The target is a SEFIR domain-containing protein from Pseudonocardiaceae, possibly just one domain of it.

Target sequence: MVMKNPPRVFVSYTHDSAEHKDQVLLFSQFLVAQKIDIILDQWFLENRQDWYTWAIGNIASADFVLTIASDRYKRAAEGAVTREDNRGLQAEAALLRENLEENRPLWMTKILPVVLPGHRVEEIPIFLQPRTADHYVVTEFTVAGAESLLRVLTGQPPHVRPELGRTPDLPPHQPVPAPSGHNVQNINSSGGTINAVQGGTQNFYGR

Starting design, a 77-residue minibinder: DDTLVYFETDKGSKNVSKVLDKARKDGYTIISLSKVSTDDDGNTTYEYDLKDSKGNPYDLVIVLFKNDLYSFLFKVQ

Here is the predicted structure of the unmutated complex.
Amino acid sequence: MVMKNPPRVFVSYTHDSAEHKDQVLLFSQFLVAQKIDIILDQWFLENRQDWYTWAIGNIASADFVLTIASDRYKRAAEGAVTREDNRGLQAEAALLRENLEENRPLWMTKILPVVLPGHRVEEIPIFLQPRTADHYVVTEFTVAGAESLLRVLTGQPPHVRPELGRTPDLPPHQPVPAPSGHNVQNINSSGGTINAVQGGTQNFYGR
Amino acid sequence: DDTLVYFETDKGSKNVSKVLDKARKDGYTIISLSKVSTDDDGNTTYEYDLKDSKGNPYDLVIVLFKNDLYSFLFKVQ
């Protein structure tokens, strides 16, 4: 199902280099062109910002959070010392970790680790489970190159589960009839029968 | 260079004094309130300068966001 309103998507990333910042900016611009409402720090630099309340508010209200894999992102998110973005990103990662601990089913769907061209899956922080949960590789800034991510952001899965079919009717096998009467019969003997017989109806049997 | 050594949320609380009392119990000395900022929605961030028992510097950032409290303790350098 395609979402009616543009999804609001917060981009969590580190300022590794001018080239990385530019790559994230271009990626974000591409997503905006696909009707994704991106929240990116680079678009709010001229406003006075309290980065803590800005991050807390936007992470809480966004439909998705993109975590942009990079060497510095992994280090800062895992608590390793970084020289440039240590407080801001460490705070964001702590928020994401706490949200996962508090409500993992919800936050597993909201946090989307992204691997941009020139980066590796190993640059995803361990708490985001790069080996056991989904991540999104973007090979180029085109619909085709970002297809898996765009399908999640827009609610357009590549396959739709078919409706369940009907349970087949599997009646019990028929019991093997006793040797009829042969008599065998049963001729035997008595009674037991039970009844033996009577009853005129043969269903019996009988006979 | 700062390292986040502690993070906590206290949902439904605006009790800054409780966080400061916890820091004192954990062996930190509160040196000063170095920054207070408030955003357009009334959310407030406090930054306190702390030191541990060995004199190492820390910054405690306490954020009141709506009805919740977030605290971050950074070891400086």

The site is largely helical, combining the target's Tyr52, Ile56, Ala91 and Leu95 with charged Arg87, Glu98 and Glu102. Its loops include Gln49, Asp50 and the stretch from Gly79 to Asp85. The binder meets it with a set of strands. Every structure and binding effect here is a computed estimate, and none has been measured.

## F72Y

Q: The binder's Phe72 rests against the target's Ala91. Could F72Y weaken the interaction?

A: Yes, it is predicted to weaken it greatly. The design has no reliable placement on the target. Tyrosine adds only a hydroxyl, so this nonpolar spot probably lacks room or a hydrogen-bond partner for it.

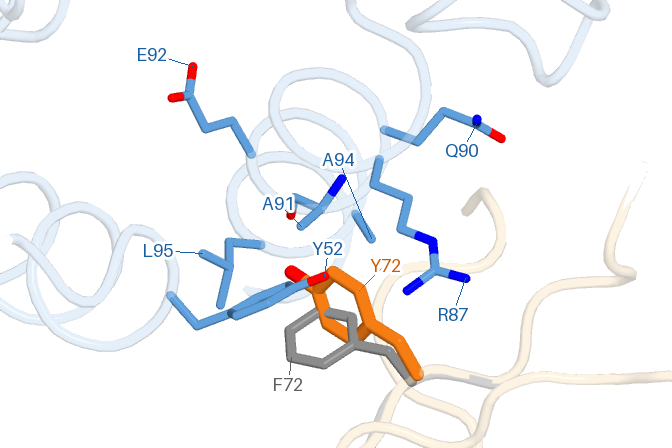
F72Y laid onto the earlier pose near Tyr52, Arg87, Ala91 and Leu95, with the old side chain gray, the new one orange and target residues blue. In every panel, a dashed line is a polar contact in that particular model; a bond that most other predictions lack is treated as absent in the text.

## E47N

Q: The binder's Glu47 forms a salt bridge with the target's Arg87. Does E47N weaken or strengthen binding?

A: Neither; predicted binding is steady. Asn47 makes no lasting contact, while the binder's Asp1 gains one with the target's Glu84. The bridge may be dispensable because the binder's Asp2 and Asp59 also pair with Arg87 in the starting design, which remains the running best.

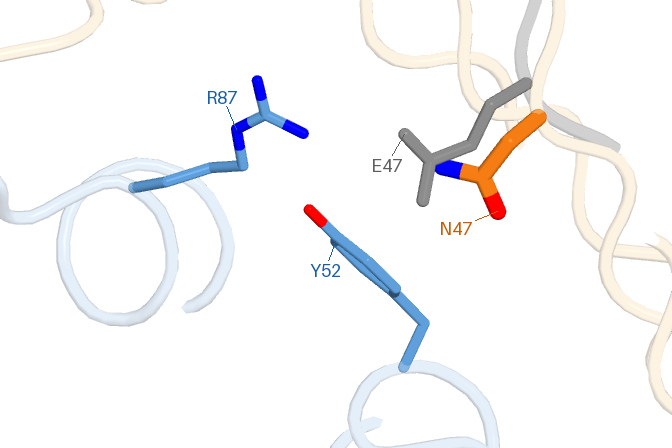
E47N beside the target's Tyr52 and Arg87.

## D2S

Q: The binder's Asp2 lies against the target's Arg87, forming a salt bridge, and has a backbone hydrogen bond with Gln90. True or false: D2S makes it a weaker binder.

A: False, it is predicted to become stronger. Ser2 instead bonds backbone to backbone with the target's Thr82. A small, uncharged residue may settle more easily beside this loop, which carries the acidic Glu84 and Asp85. D2S is carried forward.

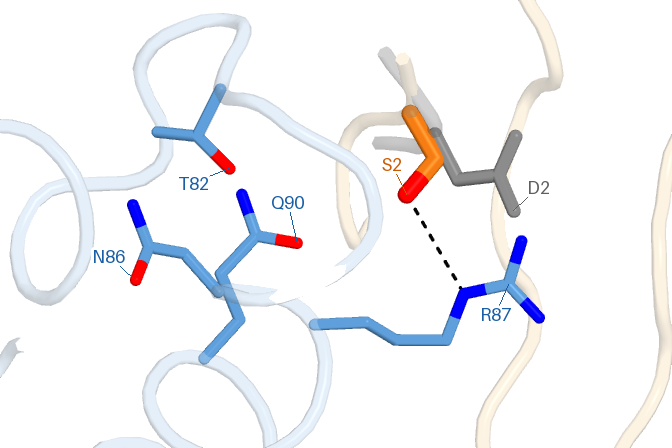
D2S among the target's Thr82, Asn86, Arg87 and Gln90.

## Q77H

Q: The binder's Gln77 only grazes the target's Val81. Is Q77H harmful or helpful to the complex?

A: Helpful, by prediction. His77 settles against Val81, its flat ring plausibly offering a better surface than a flexible amide. The binder's Ser2 also gains a backbone hydrogen bond with the target's Gln90, and Ser37 rests against the target's Asp50. The running best now carries D2S and Q77H.

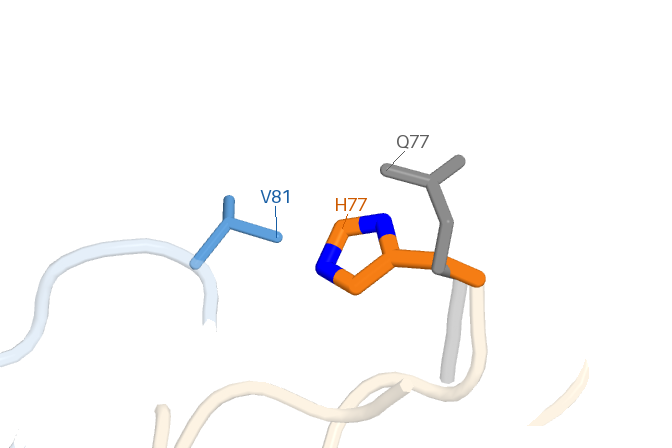
Q77H next to the target's Val81.

## E8I

Q: The binder's Glu8 has no regular contact with the target. What is the verdict on E8I: tighter, looser, or same binding?

A: About the same, as computed. Ile8 makes no regular contact either, so the added nonpolar surface presumably has nothing on the target to cover. The substitution is not kept.

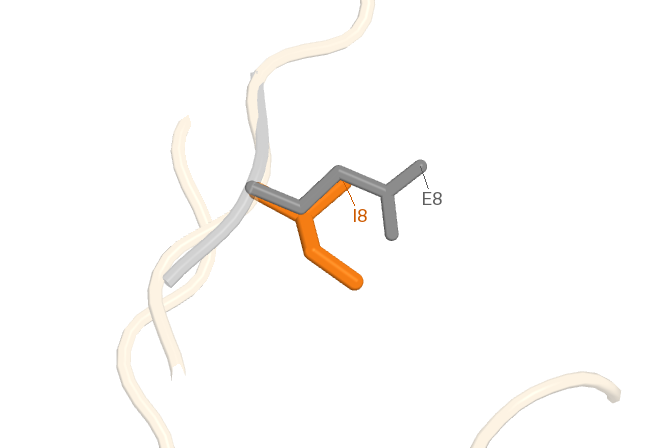
E8I, with no target residue close enough to draw.

## V61D

Q: The binder's Val61 sits against the target's Tyr52. Does the V61D design bind less well than the running best?

A: Yes, far less well in the prediction. The binder adopts a different pose, where Asp61 has no stable contact. Burying a charge against an aromatic ring means giving up water with little in return, which likely disfavors the original arrangement.

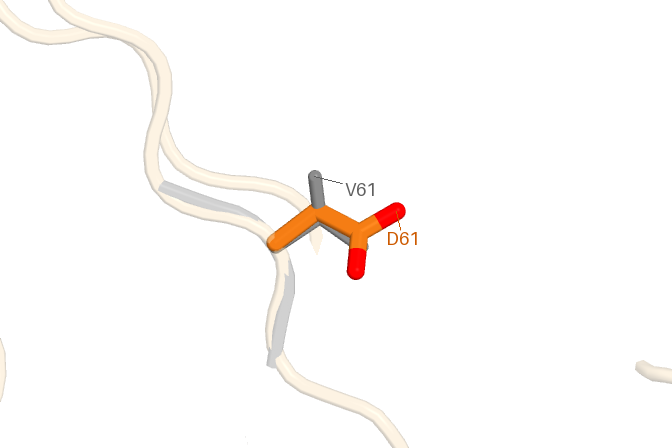
V61D with the old binder laid onto the new pose, and no target residue close enough to draw.

## F65Y

Q: The binder's Phe65 covers the target's Thr53, Ile56 and Gly57. Could F65Y weaken the interaction?

A: Yes, a large weakening is expected. The pose shifts and Tyr65 holds no steady contact. The binder's Ser2, Ser37 and Asp39 lose contacts with the target's Arg87, Asp50 and Gln49, respectively. Glycine lets a ring approach the helix closely, perhaps leaving no space for a hydroxyl.

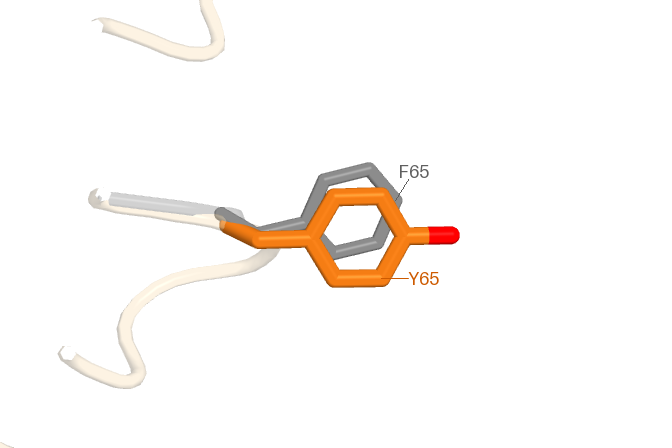
F65Y with the old binder laid onto the new pose, and no target residue close enough to draw.

## F74A

Q: The binder's Phe74 leans on the target's Arg87. Does F74A weaken or strengthen binding?

A: It sharply weakens predicted binding. Ala74 no longer reaches the target. The binder's Ser2 loses its hydrogen bond to Arg87, and Leu4 lets go of the target's Gln90, despite some new contacts elsewhere. An aromatic ring suits arginine's long, flat-ended side chain, and may support the neighboring contacts too.

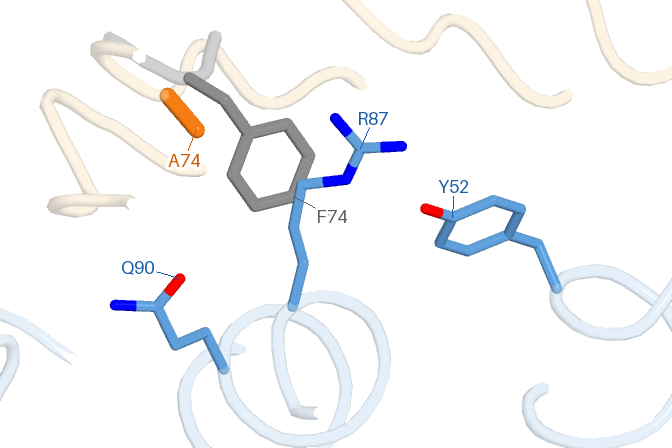
F74A near the target's Tyr52, Arg87 and Gln90.

## V61N

Q: Consider again the binder's Val61, against the target's Tyr52. True or false: V61N makes it a weaker binder.

A: True, it is modelled as weaker, though less drastically than with aspartate. Asn61 stays against Tyr52 and even hydrogen-bonds to it, but the binder's Asp39 and Asp40 lose contacts with the target's Gln49. Together, the two substitutions suggest that this position prefers a nonpolar side chain, tolerating charge least.

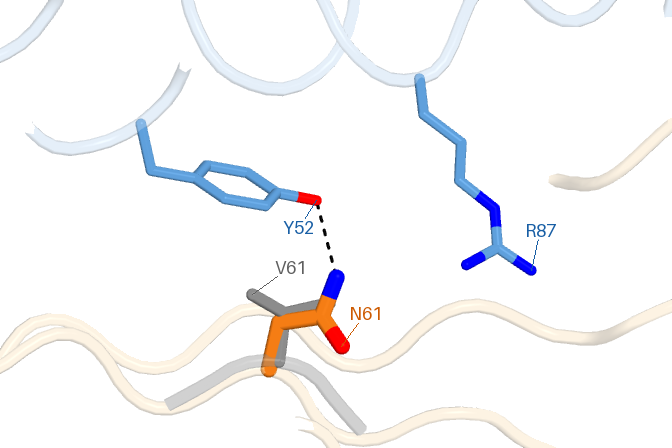
V61N beside the target's Tyr52 and Arg87.

## S2G

Q: In the running best, Ser2 hydrogen-bonds to the target's Arg87 and has a backbone hydrogen bond with Gln90. Is S2G harmful or helpful?

A: Neither; it is predicted to be roughly neutral. Gly2 keeps the Gln90 bond but not the Arg87 one, and the binder's Thr3 now touches the target's Val81. Being small and uncharged seems to matter more than having a hydroxyl. Ser2 stays.

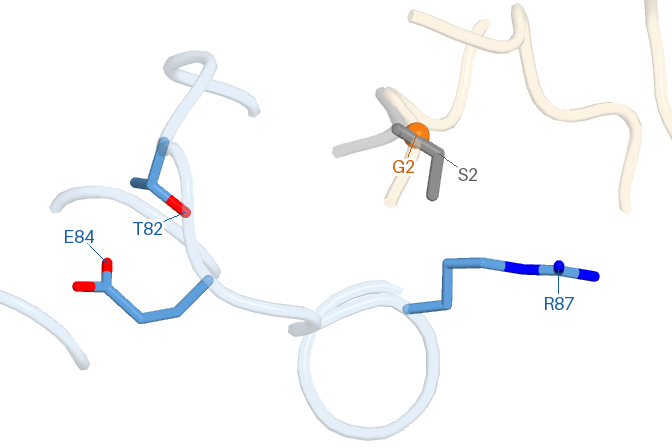
S2G near the target's Thr82, Glu84 and Arg87.

## Y70W

Q: The binder's Tyr70 lies across the target's Ile56 and Leu95. What is the verdict on Y70W: tighter, looser, or same binding?

A: Looser, according to the prediction. Trp70 touches the same residues, so the contacts do not explain the decline. The bulkier ring may simply fit less comfortably.

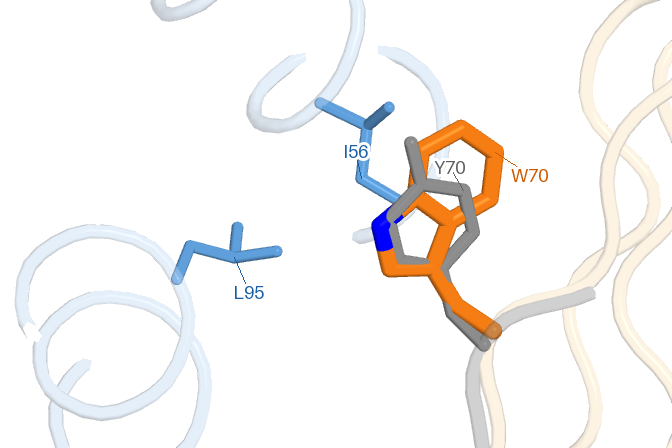
Y70W against the target's Ile56 and Leu95.

## S2E

Q: The binder's Ser2 still bonds with the target's Arg87 and Gln90. Does the S2E design bind less well than the running best?

A: Yes, it is expected to bind much less well. Glu2 keeps the Gln90 bond and, along with the binder's Glu47, forms a salt bridge to Arg87. However, the binder's Ser37, Asp39 and Asp40 lose contacts with the target's Asp50 and Gln49. Both acids at position 2 trail serine, suggesting that pairing with Arg87 does not repay extra bulk and negative charge beside an acidic loop.

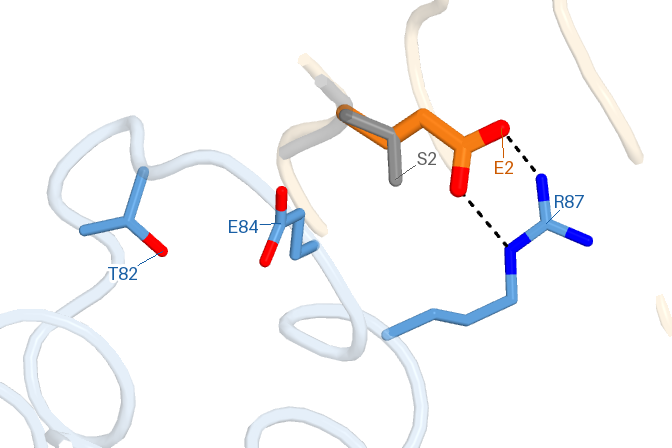
S2E near the target's Thr82, Glu84 and Arg87.

## T9V

Q: The binder's Thr9 touches and hydrogen-bonds to the target's Glu98. Could T9V weaken the interaction?

A: Unlikely; predicted binding stays similar. Val9, much the same shape, still touches Glu98 without the hydrogen bond, which apparently adds little. The binder's Asp39 and Asp40 also lose contacts with the target's Gln49. Thr9 is retained.

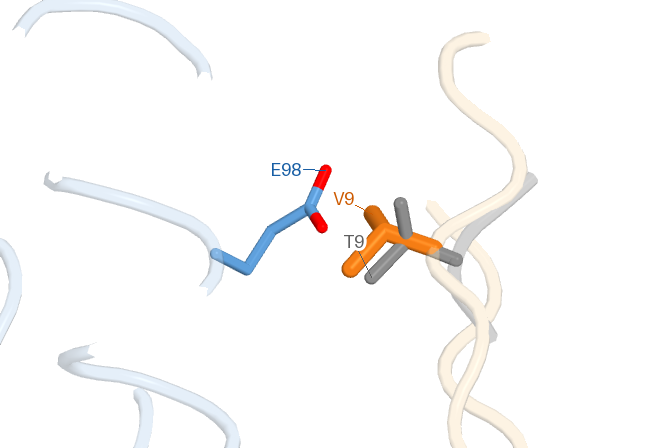
T9V beside the target's Glu98.

## D40T

Q: The binder's Asp40, in a loop, makes backbone and side-chain hydrogen bonds with the target's Gln49. Does D40T weaken or strengthen binding?

A: Neither; computed binding holds steady. Thr40 has no persistent contact, and the binder's Ser37 and Asp39 come away from the target's Asp50 and Gln49. Water may readily replace these polar contacts, so their loss alone probably does not explain the earlier declines. Asp40 remains.

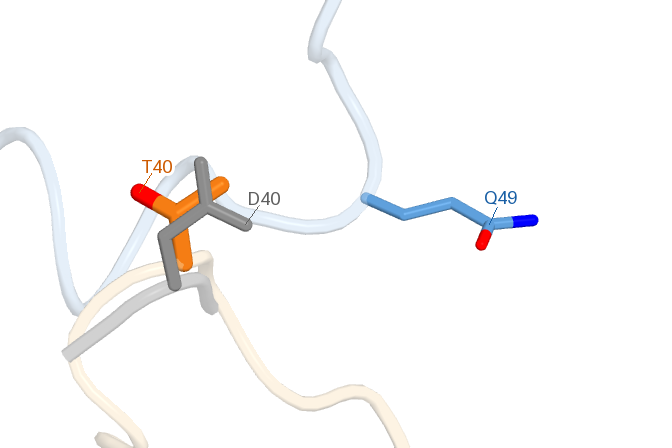
D40T next to the target's Gln49.

## D1S

Q: In the running best, Asp1 rests on the target's Thr82. True or false: D1S makes it a weaker binder.

A: False, stronger binding is predicted. Ser1 hydrogen-bonds to the backbone of Thr82. That bond, and the removal of a negative charge near the target's Glu84, may both help. D1S is kept.

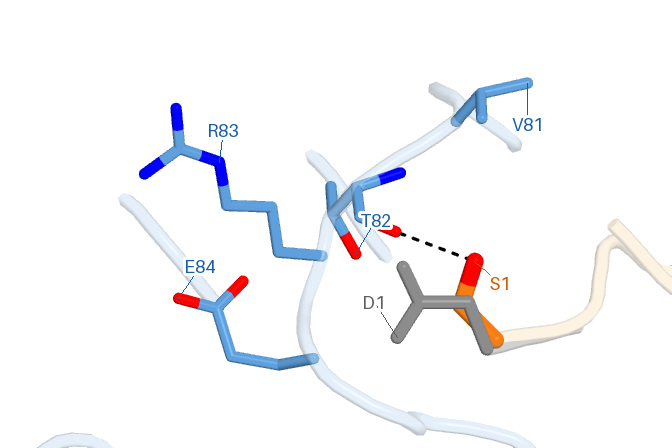
D1S along the target's Val81, Thr82, Arg83 and Glu84.

## What the target wants

The best design overall combines D1S, D2S and Q77H. It has a confidently modelled interface and is predicted to bind far better than the starting design.

Final sequence: SSTLVYFETDKGSKNVSKVLDKARKDGYTIISLSKVSTDDDGNTTYEYDLKDSKGNPYDLVIVLFKNDLYSFLFKVH

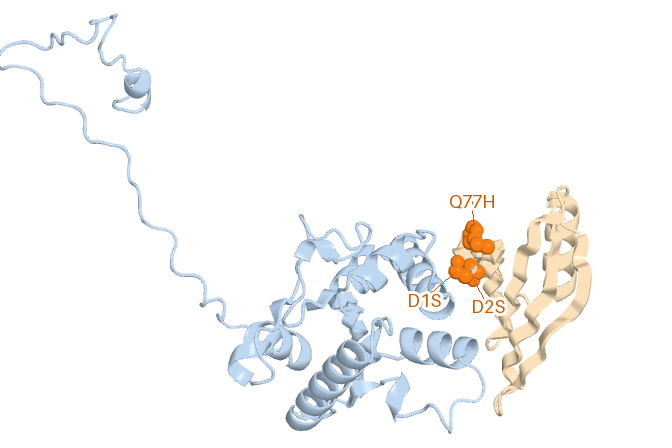
The final complex, with the target pale blue, the binder pale orange and the side chains that differ from the start as orange spheres.

The predictions favor a closely fitted nonpolar center: the binder's Val61 on the target's Tyr52, Phe65 over Thr53, Ile56 and Gly57, Tyr70 on Ile56 and Leu95, Phe72 on Tyr52 and Ala91, and Phe74 on Arg87. They argue against polarity at 61, added hydroxyls at 65 and 72, tryptophan at 70 and trimming 74 to alanine. The binder's Leu4, Phe7, Lys11, Asp59 and Val63 also make contacts, but their importance is untested.

Beside the target's Val81 and Thr82, the predictions favor serine at binder position 1, serine or glycine at 2, and histidine at 77. Acids at 1 and 2 are best avoided, while binder positions 8, 9, 40 and 47 tolerate the substitutions tried. On this target, an extra salt bridge or hydrogen bond appears to be worth less than a side chain that fits.